Target, a YbjN domain-containing protein from bacteria: MADELITPENLSVDLLKAIFDAAYMNFSVEEGKELKVKDSCTVWVSPDLERKNRIRLYAIFAFKESSSQSDRLECVNRINNEYIMIRASVTDKGLLFFEYDLMLDGGLTKKALVSAIKRFASIPHGAVEEHGASIVE
Starting binder, an 89-residue helical minibinder: MEFFPESGEEGRRRRERYEKIVAVAREAYERGEEVDIEKEARKLLGERIDFLIGLSVHLDKLASELPREVYEGAQRVVARAMSEHYKRR

The predicted pose of the binder on its target:
């Protein structure tokens, strides 16, 4: 049904707030443009309000200062080899970054968004424990 | 937005599993201990992903009625079981 779809035409922070309220999620709106969801880990939900083509999910962790770039890159490679859908990376600022993009072309159901957040939130802690325990804060 | 049936046998089974997960987390909290996430998640590994997502949403629905630590422990148990569905192997 049309009321169940998120589209480029209806994408807004207020729409996402309404979806998260209806799903009983624990969240806050940050700077009027992102939603911080507290689940088994913190998931940032960032709608692209300029292009309106996607919603980005992401989670951020810090590498220990003592860790080498080689160890950081191996960690993200092992995470990427283990899990479907998500992408792990070492950012330009040396952070461990998990992300997943939900494209809105063709529409995205509200239930699919909530499900994707739950799925995404379930991954980072275990991934860090298994592949990054010695190098992630 | 509906993630599991409220009535019937399936609804009853989901509420029973939800209550057991919460009880385990509450008992750990009362002892000043952390939940053994791996042990408790193993008990959920046979469940379908839609069942696990539904439990996670249901925990959120009743979160205001739980101590924060109990909620967090229960969610981590469900999340650990859930993450197994998203491994390549």
């Amino acid at each position: 049904m049309a009321d169940e779809l998120i589209t480029p035409e209806n994408l807004s922070v207020d729409l996402l707030k309404a979806i998260f309220d209806a799903a009983y999620m624990n969240f806050s709106v940050e700077e009027g443009k992102e939603l911080k969801v507290k689940d088994s880990c913190t998931v940032w939900v960032s709608p692209d309000l300029e292009r309106k083509n996607r919603i980005r999910l992401y989670a951020i962790f810090a590498f220990k200062e003592s860790s080498s770039q080689s160890d950081r890159l191996e960690c993200v490679n092992r995470i990427n080899n283990e899990y479907i859908m998500i992408r792990a990376s070492v950012t330009d600022k040396g952070l461990l970054f998990f992300e997943y993009d939900l494209m809105l072309d063709g529409g995205l159901t509200k239930k699919a968004l909530v499900s994707a957040i739950k799925r995404f939130a379930s991954i980072p802690h275990g991934a860090v424990e298994e592949h990054g325990a010695s190098i992630v804060e | 937005m509906e993630f599991f049936p409220e009535s019937g046998e399936e609804g009853r089974r989901r509420r029973e599993r939800y209550e057991k997960i919460v009880a385990v987390a509450r008992e750990a909290y009362e002892r000043g201990e952390e939940v053994d996430i791996e042990k408790e998640a193993r008990k959920l590994l046979g469940e379908r992903i839609d069942f696990l997502i539904g439990l996670s949403v249901h925990l959120d629905k009743l979160a205001s009625e739980l101590p924060r630590e109990v909620y967090e422990g229960a969610q981590r148990v469900v999340a650990r079981a859930m993450s197994e569905h998203y491994k390549r192997r």

The binder sits against a patch of the target built largely from one long helix, whose exposed face runs from Lys110 and Lys111 through Val114, Ser115, Lys118, Arg119, Ser122 and Ile123 to Gly126 and Glu129. Beside it lie a second helix (Ile19, Ala22, Ala23), the loop residues Tyr24, Asp39 and Ser40, and a stretch from Asn80 to Met85. The patch mixes greasy spots with many positive charges and a few negative ones. The binder meets it with its first three residues, its third and fourth helices, and its C-terminal tail.

Every structure here, and every gain, loss or tie, is a computer estimate and not a laboratory measurement. Each step altered the current lead, meaning the best design up to that point, and was compared with it.

The first step was F3M/A79N/S83E. In the starting binder, Phe3 lay on the target's Lys111 and Val114, Ala79 touched Ser122, and Ser83 touched Ser122 and Ile123. Together the mutations were predicted to diminish binding, so the starting design stayed the lead. Met3 reached Ile19, Ala23, Lys110 and Val114, Asn79 kept Ser122, and Glu83 hydrogen-bonded to the target's Tyr83 but lost Ile123. The contacts do not explain the drop, and the three changes cannot be told apart.

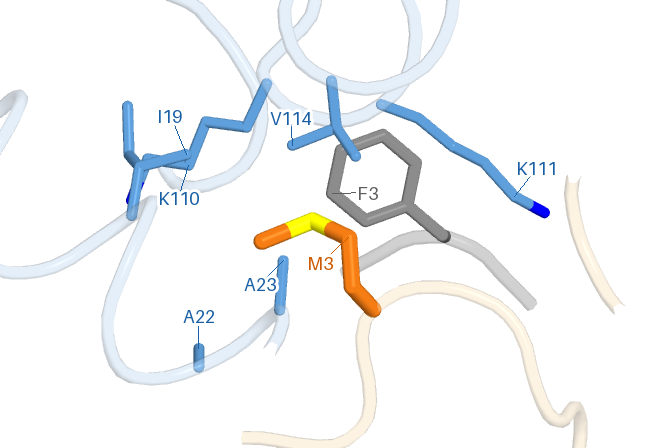
F3M in close-up, with the old side chain gray, the new one orange and target residues including Ile19, Ala23, Lys110 and Val114 blue. Only one of the repeated predictions is pictured each time, with dashes for its possible hydrogen bonds; the text follows the consensus of the predictions, so the two can differ.

Next came D60I/S83N/Y86I. Asp60 on helix 3 touched the target's Tyr24 and formed a salt bridge with Lys118, though it also sat near the like-charged Asp39. Tyr86 on helix 4 lay against Ile84, Met85 and Arg119 and paired with Ile84 through the backbone, while Ser83 had its two small contacts. Computed binding went down sharply, and the lead was unchanged. The model could not place this variant with confidence, so there are no new contacts to read. Isoleucine at 60 cannot form a salt bridge with Lys118, which is one likely cost among the three changes.

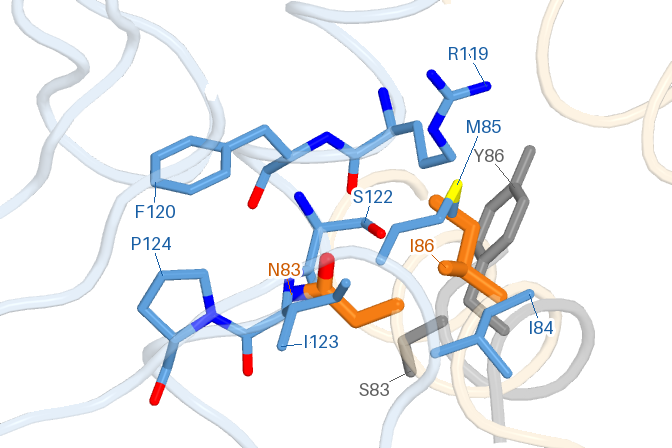
Y86I and S83N, laid onto the earlier design's pose, near the target's Ile84, Met85, Arg119, Ser122 and Ile123.

The third step was S56E/K87R/R88S. Ser56 hydrogen-bonded to the target's Lys118. Lys87 formed salt bridges with Glu82 and Glu130, and Arg88 used its side chain to hydrogen-bond to the backbone of Asn80, Asn81 and Tyr83. As a set, the mutations were predicted to be harmless, and the lead stayed put. Glu56 still touched Lys118 but came close to Asp39, Arg87 kept both salt bridges, and Ser88 held fewer contacts while its backbone pairing with Glu82 survived. Arginine and lysine share a positive charge, which probably explains why position 87 kept its partners.

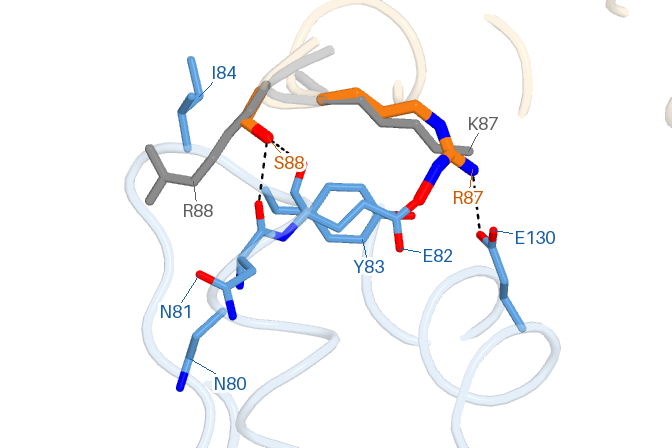
R88S and K87R beside the target's Asn80, Asn81, Glu82, Tyr83, Ile84 and Glu130.

A79S was tested alone. Ala79, on helix 4, had only its contact with the target's Ser122. The mutation made no real difference to computed binding, and the lead was kept. Ser79 held on to Ser122 and added a hydrogen bond to Ser40. The swap is small and the new hydroxyl found a polar partner, yet that bond seems to have been worth little overall.

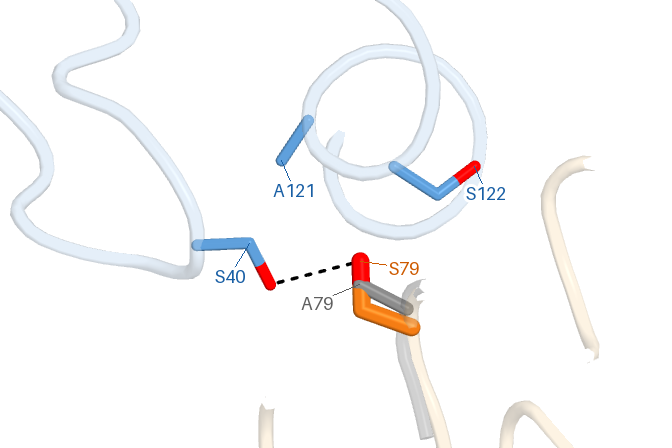
A79S with the target's Ser40, Ala121 and Ser122.

K61L/M82E/S83V followed. Lys61 rested on the target's Tyr24, Met82 covered Lys118 and Ser122, and Ser83 was as before. This set was predicted to be strongly harmful, and the lead stood. Leu61 still touched Tyr24, and Val83 gained Tyr83 while keeping Ser122 and Ile123. The binder's new Glu82, however, lost the contact with Lys118. Replacing a greasy side chain with a charged one may have hurt here, but the step does not isolate it.

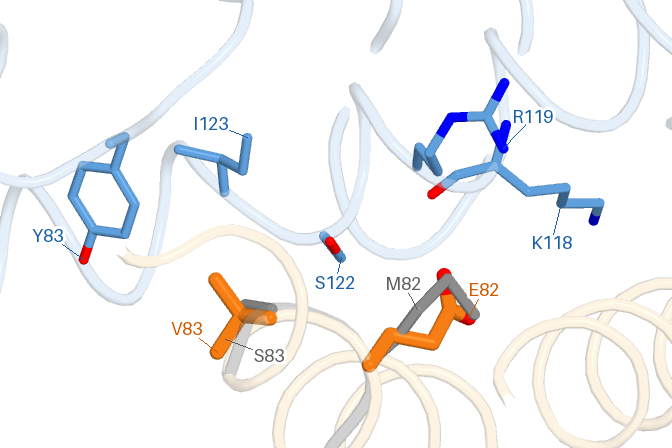
S83V and M82E near the target's Tyr83, Lys118, Arg119, Ser122 and Ile123.

S83G then removed the side chain at position 83 altogether, and with it whatever Ser83 gave to Ser122 and Ile123. Computed binding stayed level, and the lead did not change. Gly83 only grazed the target's Tyr83 and Ser122, while the binder's Tyr86 picked up Ile123. Serine is so small that it was probably contributing little in the first place.

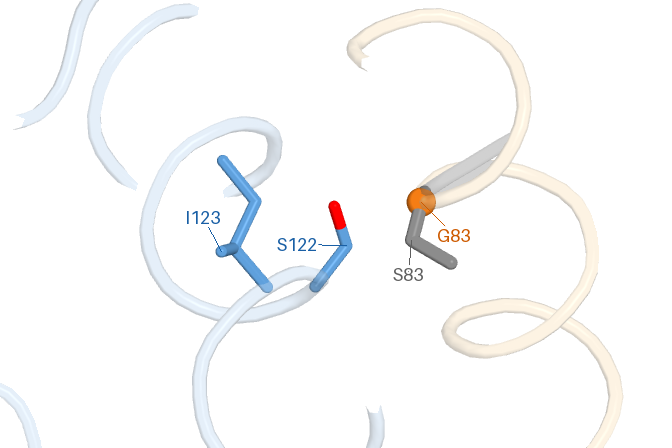
S83G with the target's Ser122 and Ile123.

S83R put a long, positively charged side chain at the same place, where Ser83 had touched only Ser122 and Ile123. The mutation was predicted to boost binding, and S83R became part of the current lead. Arg83 hydrogen-bonded to the target's Tyr83 and lay across Tyr83, Ser122, Ile123 and Gly126. Its length probably matters, since it covered ground that serine could not reach.

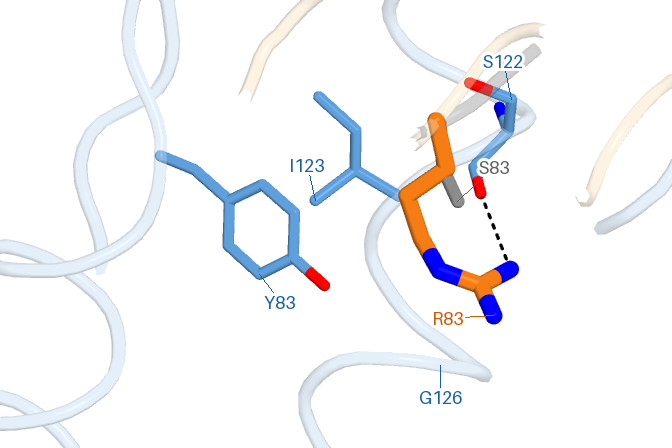
S83R spanning the target's Tyr83, Ser122, Ile123 and Gly126.

From this new lead came M1F/E2D/R88W. Met1 lay on the target's Ile19, Lys110, Lys111 and Val114, Glu2 offered a backbone hydrogen bond to Lys111, and Arg88 held its bonds to the backbone of Asn80, Asn81 and Tyr83. Computed binding went down, and the S83R design remained the lead. Phe1 added Ala22 and Ala23, and Asp2 kept the backbone bond. Trp88 retained only the bond to the backbone of Tyr83, and Arg83 lost its own hydrogen bond to Tyr83. Tryptophan has fewer hydrogen-bonding groups than arginine, a possible cost, although R88S had also shed such bonds within a harmless set.

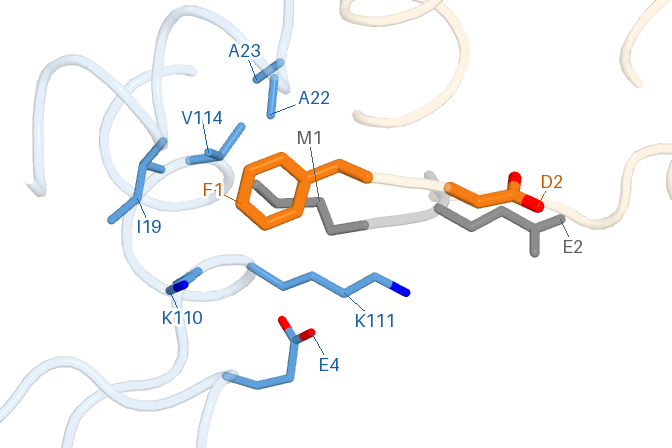
M1F and E2D near the target's Ile19, Ala22, Ala23, Lys110, Lys111 and Val114.

Q75N changed a helix 4 residue at the edge of the site, where Gln75 made only faint contact with the target's Ser40 and Lys118. It was predicted to be harmless, neither helping nor hurting, and was not carried forward. Asn75 formed hydrogen bonds to Asp39 and Ser40. One polar side chain had replaced another, and the extra bonds brought no visible gain.

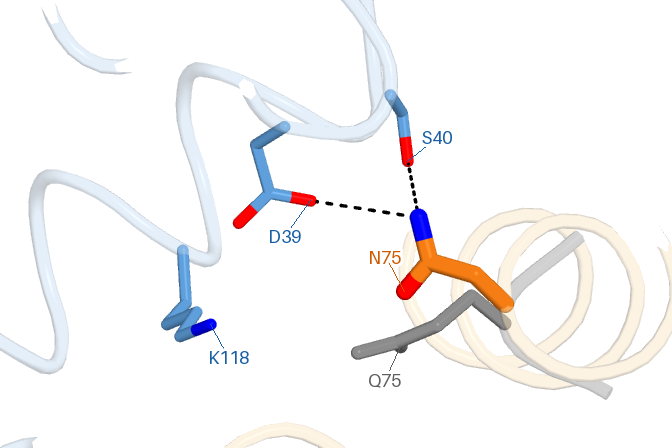
Q75N with the target's Asp39, Ser40 and Lys118.

D60E returned to the acid that touched Tyr24 and bridged to Lys118, lengthening it while keeping its charge. The mutation was predicted to be harmful, and the lead held. Glu60 kept every listed contact of Asp60, including the salt bridge and the uneasy closeness to Asp39. The contacts therefore do not account for the loss; the longer side chain may simply fit less well.

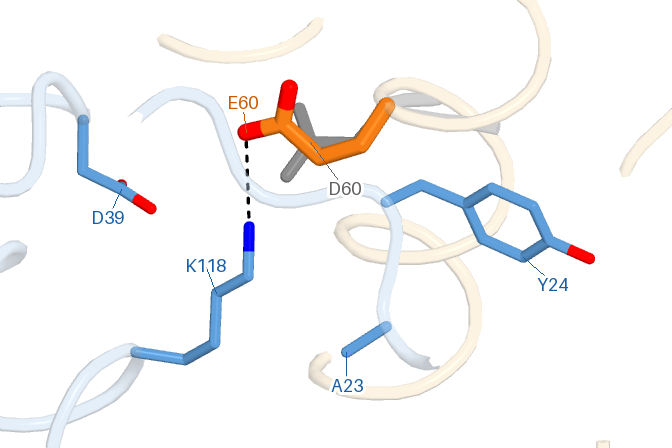
D60E beside the target's Ala23, Tyr24, Asp39 and Lys118.

E2L replaced the N-terminal glutamate, whose backbone hydrogen-bonded to the target's Lys111. Binding was predicted to diminish, so Glu2 was kept. Leu2 lost that bond and made only glancing contact with Ile19, Lys110, Lys111 and Val114, and Met1 let go of Lys110 and Val114. Trading an acid for a greasy side chain also removed a negative charge from a lysine-rich area, which may have added to the cost.

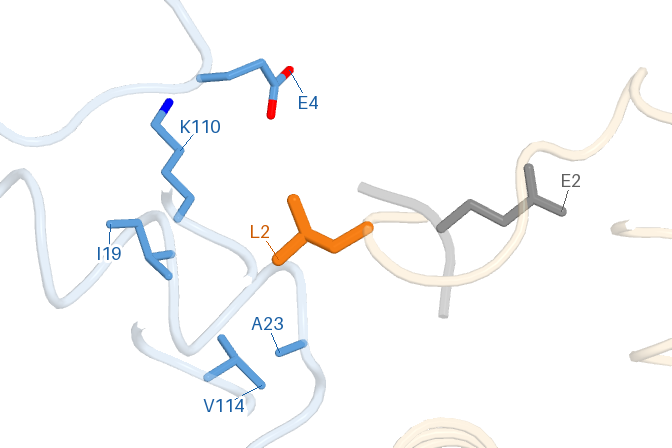
E2L near the target's Glu4, Ile19, Ala23, Lys110 and Val114.

E2D asked about the same residue and the same backbone bond to Lys111, this time with a shorter acid. Computed binding barely moved, and the lead stayed as it was. Asp2 kept the bond, as might be expected when the negative charge is preserved. This also suggests that E2D was not the main problem when it was combined with M1F and R88W.

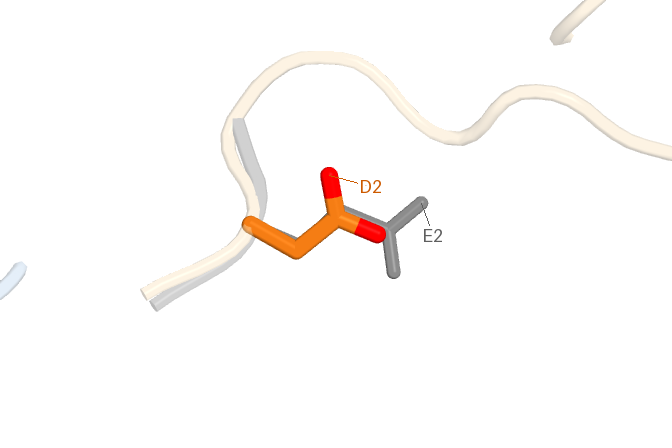
E2D in close-up, where no target residue is close enough to be drawn.

V24I/Q75I/Y86D combined three sites. Val24, on helix 1, had no steady contact with the target, Gln75 grazed Ser40 and Lys118, and Tyr86 covered Ile84, Arg119 and Ile123 while pairing with Ile84 through the backbone. Together the mutations were predicted to be helpful, and all three joined the current lead. Ile24 still touched nothing on the target, and Ile75 settled on Ser40. Asp86 kept the backbone pairing, gave up Ile123 and formed a salt bridge with Arg119. That pairing of opposite charges is a plausible source of the gain, but the credit cannot be divided.

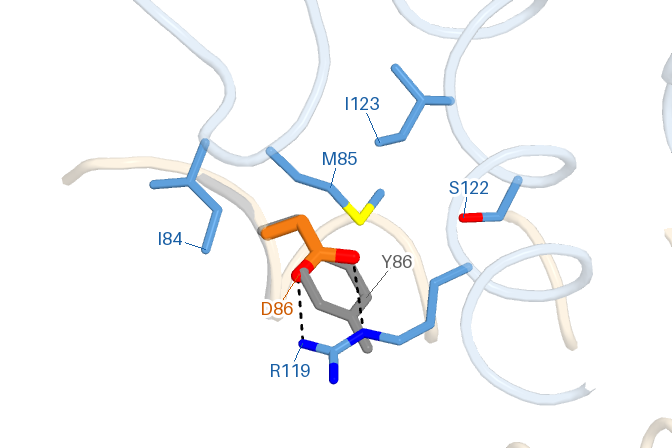
Y86D near the target's Ile84, Met85, Arg119, Ser122 and Ile123.

D86W then tested the new Asp86, with its salt bridge to Arg119, against a large aromatic. Computed binding went down, and Asp86 stayed. Trp86 made broad contact with Ile84, Met85, Arg119 and Ile123 and kept the backbone pairing, but the salt bridge was gone. At this position, opposite charge appears to be worth more than added surface.

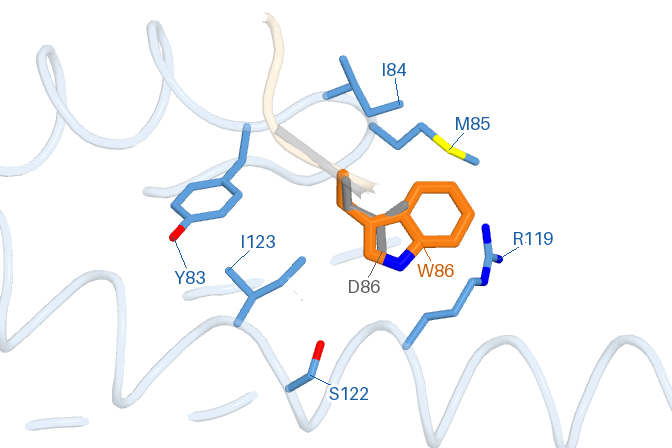
D86W with the target's Tyr83, Ile84, Met85, Arg119 and Ile123.

D60Y/M82I/D86R altered three helix residues at once: Asp60 with its bridge to Lys118, Met82 lying on Lys118, Arg119 and Ser122, and Asp86 with its bridge to Arg119. The set was predicted to be severely harmful, and the lead was untouched. No reliable placement emerged, so the new contacts are unknown. Two acids facing positive residues had been removed, and an arginine at 86 would probably repel Arg119.

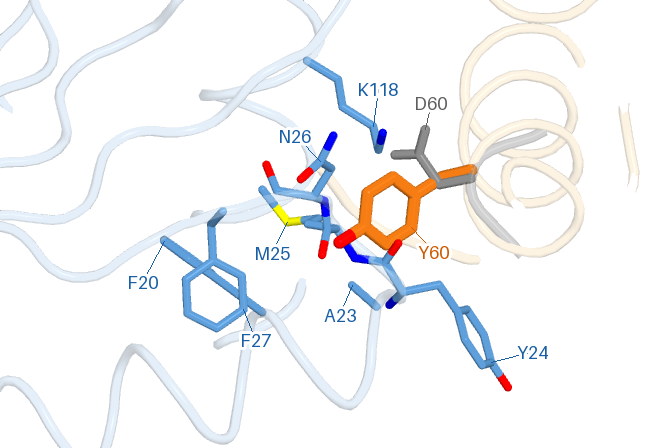
D60Y, laid onto the earlier design's pose, near the target's Ala23, Tyr24, Met25 and Lys118.

I53K changed a helix 3 residue that lay on the target's Ser115 and Arg119. This single mutation sent computed binding down steeply, and Ile53 was retained. Again the model gave no dependable pose. A likely reason is that lysine brings a positive charge to a spot beside Lys118 and Arg119, where a greasy side chain had been.

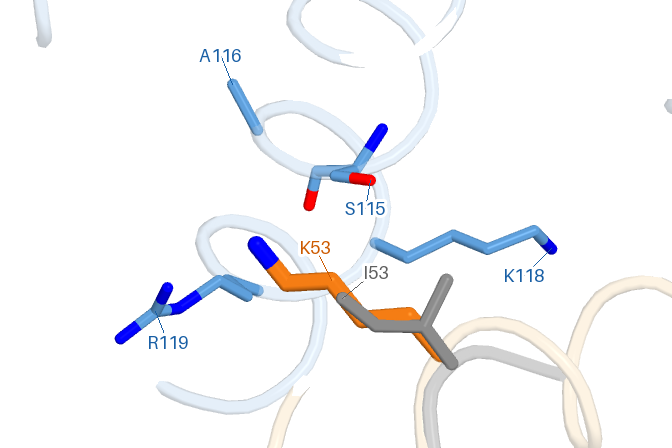
I53K, laid onto the earlier design's pose, with the target's Ser115, Ala116, Lys118 and Arg119.

I53V/V57R/R83L touched Ile53 again, along with Val57, which rested on Lys118, and Arg83, which spanned Tyr83, Ser122, Ile123 and Gly126. The combination was predicted to be very harmful, and the lead survived. The binder shifted on the target, all three new residues lost steady contact, and Glu2 lost its backbone bond to Lys111. Arg57 would have put a positive charge near Lys118, one possible cause, though the three changes remain tangled.

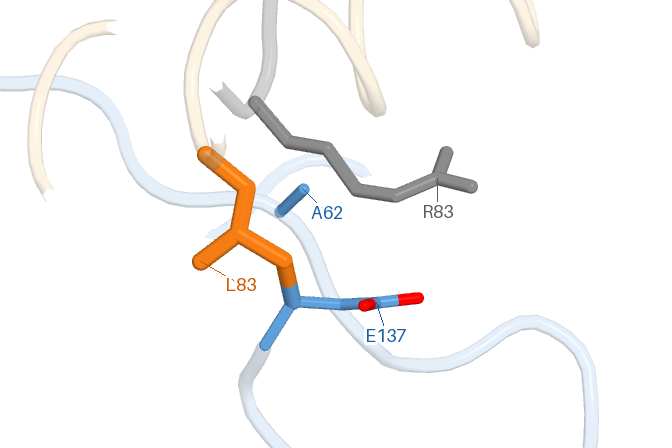
R83L, with the old binder laid onto the new pose, near the target's Ala62 and Glu137.

That leaves the design carrying V24I/Q75I/S83R/Y86D as the best overall, with better predicted binding than the starting binder.

Final binder: MEFFPESGEEGRRRRERYEKIVAIAREAYERGEEVDIEKEARKLLGERIDFLIGLSVHLDKLASELPREVYEGAIRVVARAMREHDKRR

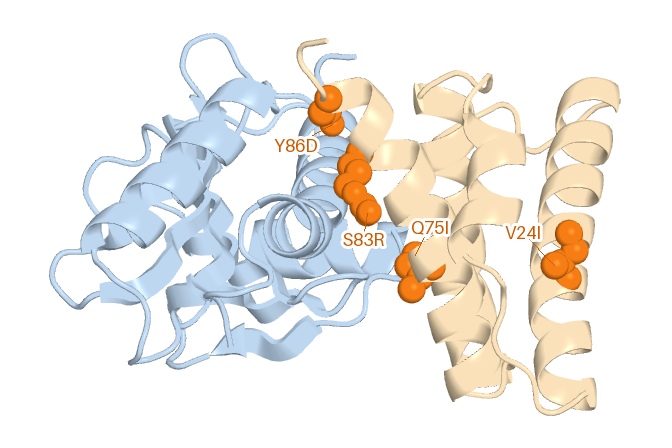
The whole final complex, with the target pale blue, the binder pale orange and the side chains that differ from the start shown as orange spheres.

What does this target want from a binder? Above all, the predictions favor negative charge aimed at its positive helix. Position 60 favors aspartate: glutamate alone was worse, and isoleucine and tyrosine appeared only in sets that fared far worse. Position 86 favors aspartate over tryptophan, though its advantage over tyrosine was seen only alongside other changes. Position 2 accepts either acid but not leucine, and its backbone bond to Lys111 seems worth protecting.

Between those charges, helix 3 needs a greasy residue at 53, where lysine was very costly. Methionine at 82 is the safer choice, since glutamate and isoleucine there appeared only in failing sets. Position 83 rewards a long arginine that can reach from Tyr83 to Gly126, while serine and glycine were about equal. Position 79 takes alanine or serine equally well. At 87, a positive charge suits the target's Glu82, and arginine in place of lysine was tolerated within a harmless set. The evidence at 3, 75 and 88 is less settled, because the notable changes there came in groups.

The main things to avoid are positive charges facing Lys118 and Arg119, and the assumption that more contact means better binding. Trp86 touched more of the target and was predicted to bind less well, and Glu60 kept all of its predecessor's contacts and still lost ground.